Antibody Fv design against a halobacterial KTSC domain-containing protein

The target is a KTSC domain-containing protein from Halobacteria: MLASVTRTRTPVDSTSLASVGYDPEEETLEIEFHSGGVYRYADVPQSVYQELLSARSHGSYFHENIRGAYDYRRVR

The starting Fv, numbered sequentially along each chain, is: VH: QVQLVQSGAEVKKPGASVKVSCKAFGYTFTDSMMHWVRQAPGQGLEWVGWIFPDDGYTRYAQKFQGRVTMTRDTSISTAYMELSRLRSDDTAVYYCARSREGDVGRMDSWGQGTMVTVSS VL: DIQMTQSPSSVSASVGDRVTIACQASQYIRKFLNWYQQRPGKAPQLLIYKASSLQSGVPSRFSGSGSGTDFTLTINSLQPEDFATYYCQQTFGGLLTFGGGTKLEIK

Computed backbone of the complex, before any changes:
């Protein structure tokens, strides 16, 4: 049985996203929203994570490229 | 059991608008995406767009951008699709279809369809 | 937009036959592909998701395969209820596109 590993998220300067994390081995993107929810997005290419981090607006990038594009679940 | 019940058939003239409703049963309405898909007589399926009922966020196929509006009323678990400036090639059966929470684009429950006929 | 090309557009077959339907994406979509069945006069029904996962309640004679750009739906031992139109659908990038459909007719 593997021990649970806490994911590391990086705070971002955004009105809707509080922090973003990524696991390249599992291709899992994790987003904490200022509303308090934490969501994991499955099968997200690393390039999409890097584009999210470098986007002019993190919130706009999320809504245009991630939301509704990848299977997800709420984890908190 | 999930069930989607759509409003009845509509006959419209070119230039009018139509608003089709889709009432959801058997699941938490705000936990699933709702899609709209149309099918012209004898033709294939065409995706129109989706809405997240929890906050009303939408995304439309480019072909319909500027003519379609998707809304919802969470108090009665109902999604709506309004298509404006109708023309004869908008004649189709319009389906609502849901994908369960987290299973994006996996349309596992469909409404019965609403025939919209656009004729002079 | 990602275009989905289905082939053939129609196929005639007999009960008991094995049928293969192809779907090709205009760009790499990994395994983000679903298959639907539509019987005449009915709403579509989901058969396969994520290229090869069988939806609950779908008979095991249906199978899906493929990844990247080339996908296949296979129906082993056709039954009378399988004569319908089949659609592939990509889910890559949040803008969905259906293939043109493949009509499976009784021979």
């Amino acid at each position: 049985m593997l021990a649970s590993v806490t994911r590391t998220r990086t705070p971002v300067d955004s009105t809707s996203l509080a922090s973003v994390g990524y696991d390249p081995e599992e291709e899992t993107l994790e987003i904490e929203f200022h509303s308090g929810g934490v969501y994991r997005y499955a099968d997200v290419p690393q390039s999409v994570y890097q584009e999210l981090l470098s986007a002019r607006s993190h919130g706009s990038y999320f809504h245009e490229n991630i939301r509704g594009a990848y299977d997800y679940r709420r984890v908190r | 059991q999930v069930q989607l019940v759509q409003s009845g058939a509509e006959v419209k003239k070119p230039g009018a608008s139509v608003k089709v409703s889709c009432k959801a049963f058997g699941y938490t309405f705000t936990d699933s995406m709702m899609h709209w898909v149309r099918q012209a007589p004898g033709q294939g399926l065409e995706w129109v767009g989706w809405i997240f009922p929890d906050d009303g966020y939408t995304r439309y196929a480019q072909k319909f951008q500027g003519r379609v509006t998707m809304t919802r009323d969470t108090s009665i678990s109902t999604a709506y699709m309004e298509l404006s400036r109708l023309r004869s090639d908008d004649t189709a059966v319009y389906y609502c279809a849901r994908s369960r929470e987290g299973d994006v684009g996996r349309m596992d429950s469909w409404g019965q369809g609403t025939m919209v006929t656009v004729s002079s | 937009d990602i275009q989905m090309t289905q082939s053939p557009s129609s196929v005639s077959a007999s009960v008991g036959d094995r049928v293969t339907i192809a779907c090709q994406a205009s760009q790499y979509i990994r395994k983000f592909l679903n298959w639907y069945q539509q019987r005449p006069g009915k709403a579509p029904q989901l058969l396969i998701y994520k290229a090869s996962s069988l939806q609950s309640g779908v008979p095991s004679r249906f199978s899906g395969s493929g990844s990247g750009t080339d996908f296949t739906l296979t129906i082993n031992s056709l039954q009378p209820e399988d004569f319908a139109t089949y659609y592939c659908q990509q889910t890559f990038g949040g803008l969905l596109t259906f293939g043109g459909g493949t009509k499976l007719e009784i021979k």

All structures and binding effects here are computed, not measured, and may not hold in experiments.

The first trial is VH Ser32→Gly, at a CDR-H1 position with no stable target contact. The substitution is predicted to be advantageous, and the variant becomes the reference, the design that later trials build on and are compared with. Glycine makes no stable contact either, so the contacts do not explain the gain.

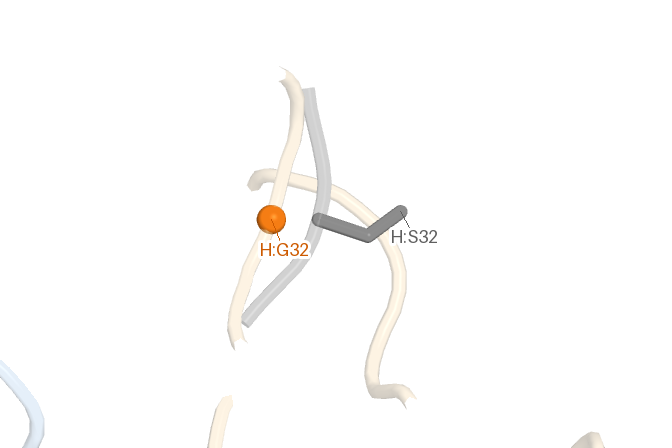
VH Ser32→Gly, with old side chains in gray and new in orange; target residues, blue in close-ups, are too distant to appear here. Only one of the repeated predictions is pictured each time, with dashes for its possible hydrogen bonds; a bond that most other predictions lack is treated as absent in the text.

VH Gly102→Arg alters a CDR-H3 residue whose backbone hydrogen-bonds to the backbone of target Tyr72 and to target Arg73. Computed binding goes down sharply. The variant cannot be placed reliably on the target, perhaps because such close backbone pairing leaves no room for a long side chain.

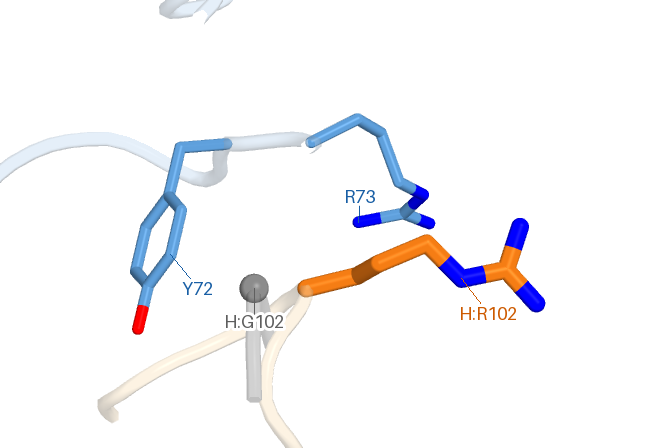
VH Gly102→Arg overlaid on the reference pose, with target Tyr72 and Arg73.

In CDR-L3, VL Gly94→Leu replaces a residue that grazes target Gly68 and Ala69. The calculation strongly disfavors it. Again no reliable binding mode emerges; leucine may crowd the target or distort a loop shape that needs glycine.

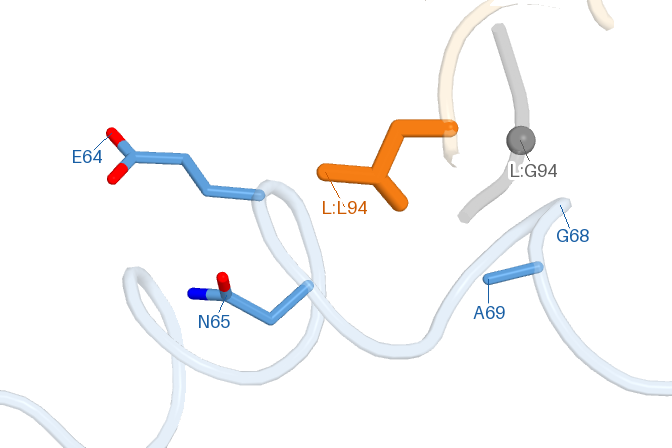
VL Gly94→Leu, with target Glu64, Asn65, Gly68 and Ala69.

VH Asp31→Asn changes a CDR-H1 residue that does not consistently reach the target. Computed binding goes up, and Asn31 joins Gly32 in the reference VH. No direct contact appears to explain this, though shedding a negative charge may help against an acidic target.

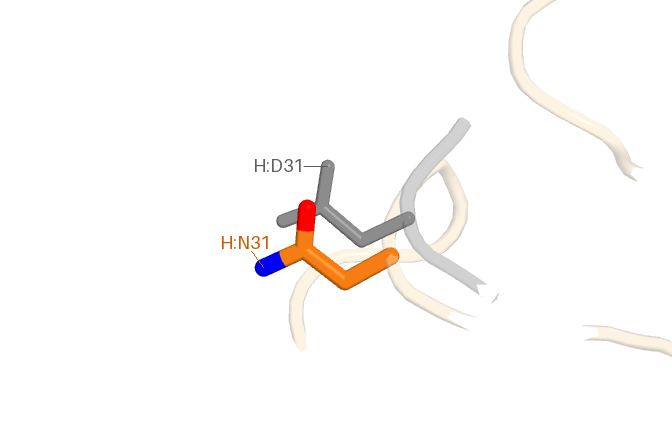
VH Asp31→Asn, with no target residue near enough to draw.

VH Asp103→His replaces a CDR-H3 carboxylate lying close to that of target Asp71. It is favored by the calculation and enters the reference. Histidine only brushes Asp71, and VH Phe52 loses its packing against target Gly68 and Tyr72, so the benefit probably comes from relieving charge repulsion.

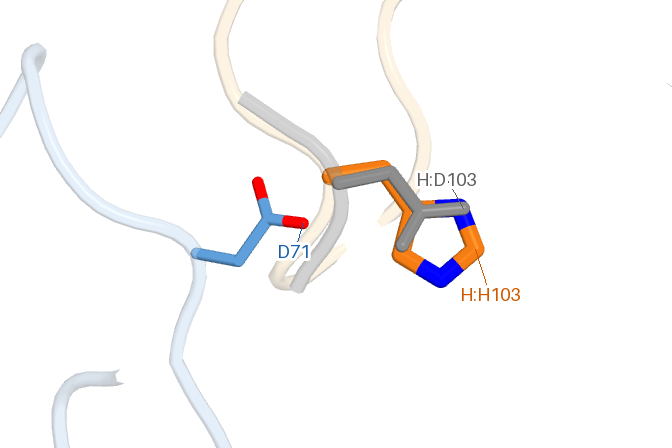
VH Asp103→His, with target Asp71.

VH Glu101→Trp acts on a CDR-H3 residue that rests against target Tyr72 and hydrogen-bonds to it. The substitution is predicted to be damaging. Tryptophan spreads over target Tyr39, Tyr72, Arg73 and Arg74 but forms no such bond, suggesting that broader contact does not repay the lost polar interaction.

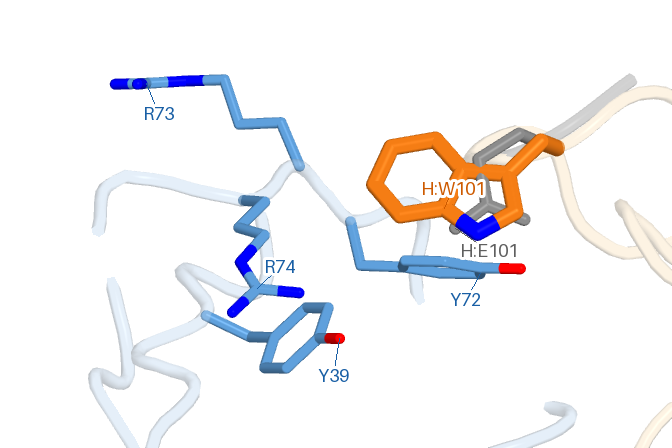
VH Glu101→Trp, with target Tyr39, Tyr72, Arg73 and Arg74.

The next trial is VH Val104→Met. This CDR-H3 valine nestles among target Gly68, Ala69, Tyr70 and Tyr72, with a hydrogen bond from its backbone to target Asp71. Computed binding goes down. Methionine keeps that bond but loses Ala69, and the hydrogen bond from VH Glu101 to target Tyr72 disappears. A longer, flexible side chain seems to fit this spot less well than compact valine.

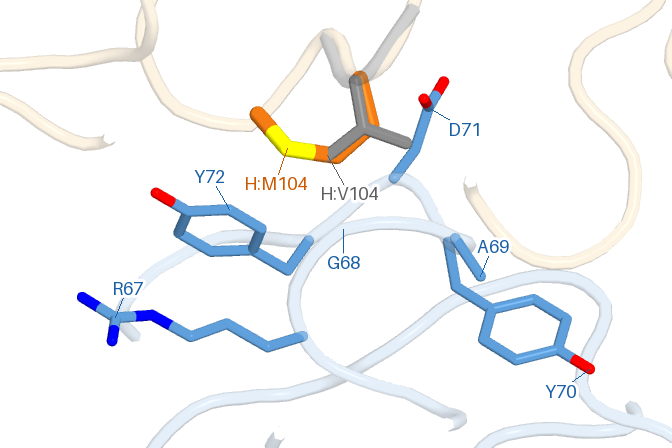
VH Val104→Met, with target Arg67 through Tyr72.

VL Arg30→Asn replaces a CDR-L1 residue that forms a salt bridge with target Glu27, hydrogen-bonds to the backbone of target Asp43 and lies against target Pro45. It is predicted to be tolerated, with about the same binding, and the reference keeps arginine. Asparagine holds none of these contacts, so they may contribute little, as is common for solvent-exposed polar pairs.

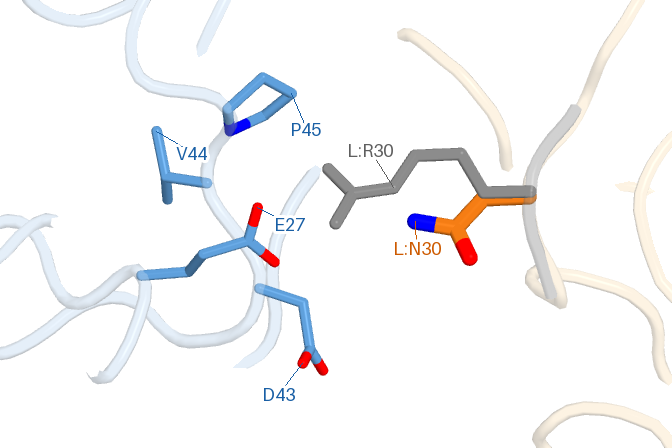
VL Arg30→Asn, with target Glu27, Asp43, Val44 and Pro45.

VH Gly102→Ala adds a methyl group where the binder's backbone pairs with that of target Tyr72. The calculation disfavors it. Alanine loses the hydrogen bond and only skims target Asp71 and Tyr72, while VH Glu101 now bonds to Tyr72 through its backbone instead of its side chain. Even a methyl group appears to disturb the close approach.

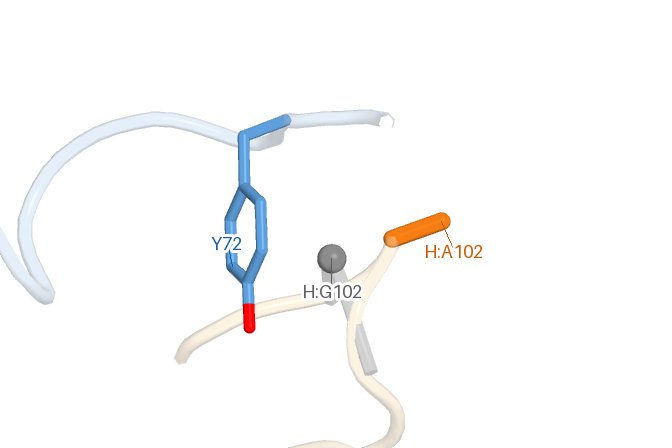
VH Gly102→Ala, with target Tyr72.

VL Phe32→Leu exchanges a CDR-L1 ring that lies against target Asp43 and Tyr70. This is predicted to be damaging. Leucine makes no lasting contact, and VL Arg30 lets go of target Asp43 and Pro45. The ring probably supplies both the reach to meet the target and support for the nearby arginine.

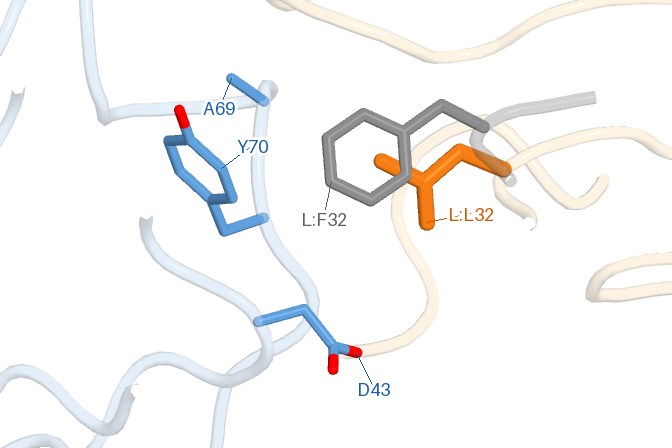
VL Phe32→Leu, with target Asp43, Ala69 and Tyr70.

VH Gly102→Val puts a branched side chain at the backbone pairing with target Tyr72. Computed binding goes down steeply. The pairing is lost, leaving glancing contact with target Asp71, Tyr72 and Arg73. Among other shifts, VH Glu101 loses its hydrogen bond to target Tyr72 and VH Val104 leaves target Ala69. Together with alanine and arginine, this suggests that any side chain is costly here, and larger ones more so.

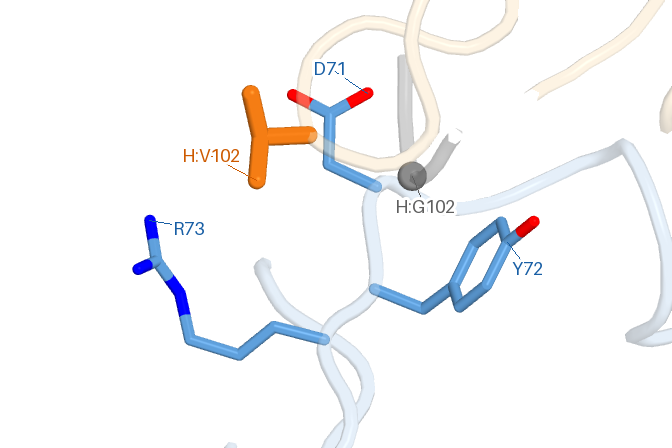
VH Gly102→Val, with target Asp71, Tyr72 and Arg73.

VH Tyr57→Phe removes the hydroxyl from a CDR-H2 ring that rests on target His63. Computed binding is essentially unchanged, and tyrosine stays. Phenylalanine contacts target His63 and Arg67; VH Trp50 and Phe52 gain some packing while VH Arg59 loses some. The hydroxyl appears dispensable.

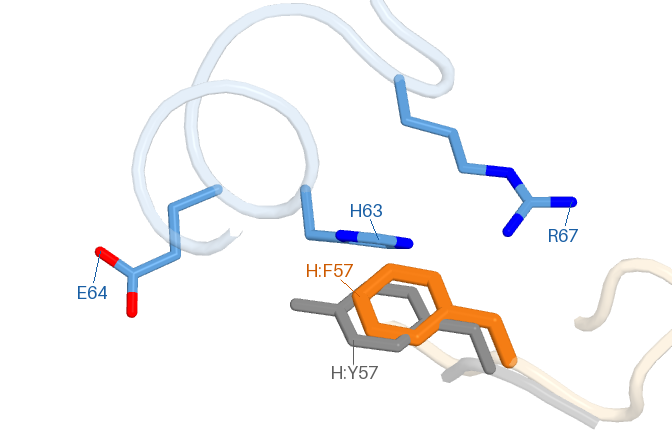
VH Tyr57→Phe, with target His63, Glu64 and Arg67.

VH Asp55→Asn neutralizes a CDR-H2 residue salt-bridged to target Arg67. The substitution is predicted to be tolerated but brings no gain, so it is not kept. Asparagine lightly touches target His63 and Arg67, and VH Asp54 takes over the salt bridge, which likely offsets the loss.

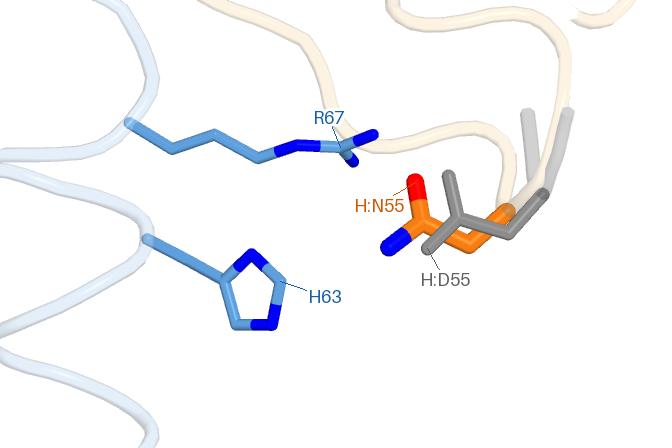
VH Asp55→Asn, with target His63 and Arg67.

VH Phe52→Glu places an acid where a CDR-H2 ring leans on target Arg67. It is disfavored by the calculation. Glutamate does form a salt bridge with Arg67, and VH Tyr57 gains contacts, but VH Arg59 stops packing against target Glu64 and VH Glu101 loses its hydrogen bond to target Tyr72. With VH Asp54 and Asp55 already nearby, another acid may be worth less than the ring.

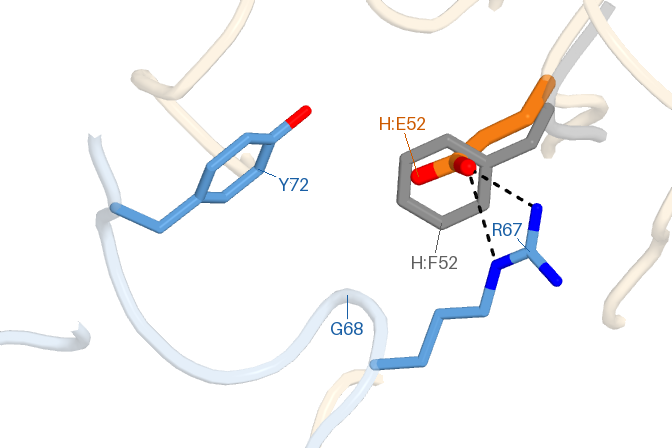
VH Phe52→Glu, with target Arg67, Gly68 and Tyr72.

VH Val104→Phe brings a ring to the position surrounded by target Gly68, Ala69, Tyr70 and Tyr72. It is predicted to be severely damaging. Phenylalanine keeps the backbone hydrogen bond to target Asp71 but loses contact with Tyr72. As with methionine, the likely cause is excess size, here made harder to accommodate by a rigid ring.

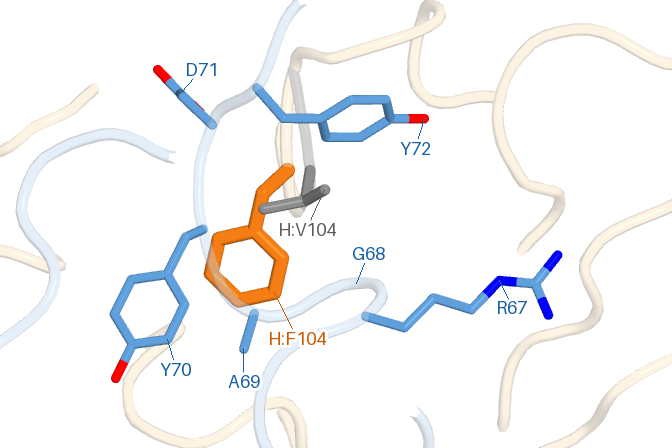
VH Val104→Phe, with target Arg67 through Tyr72.

The best design carries VH Asp31→Asn/Ser32→Gly/Asp103→His and is strongly favored over the starting Fv by the calculation, with a confidently predicted interface. Its sequence is: VH: QVQLVQSGAEVKKPGASVKVSCKAFGYTFTNGMMHWVRQAPGQGLEWVGWIFPDDGYTRYAQKFQGRVTMTRDTSISTAYMELSRLRSDDTAVYYCARSREGHVGRMDSWGQGTMVTVSS VL: DIQMTQSPSSVSASVGDRVTIACQASQYIRKFLNWYQQRPGKAPQLLIYKASSLQSGVPSRFSGSGSGTDFTLTINSLQPEDFATYYCQQTFGGLLTFGGGTKLEIK

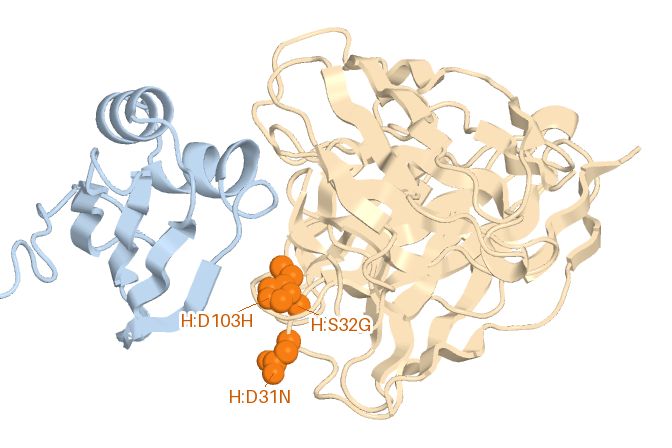
The final complex, with the target pale blue, the binder pale orange and VH Asp31→Asn/Ser32→Gly/Asp103→His as orange spheres.

The predictions favor a binder whose CDR-H3 fits closely along target Gly68 to Tyr72. That means glycine at VH 102 for backbone pairing, compact valine at VH 104, and a hydrogen-bonding glutamate at VH 101. They also favor aromatic rings at VL 32, against target Asp43 and Tyr70, and at VH 52, against target Arg67. Near target Asp71, which pairs with VH Arg106 and VL Lys50 in the final model, histidine is preferred to an acid at VH 103. VH Asn31 and Gly32 are favored without stable target contact.

There is predicted latitude at VL Arg30, at the hydroxyl of VH Tyr57, and at VH Asp55, where VH Asp54 can stand in. The calculations advise against added bulk at VH 101, 102 and 104 or VL 94, and against trading the ring at VL 32 for leucine or that at VH 52 for an acid.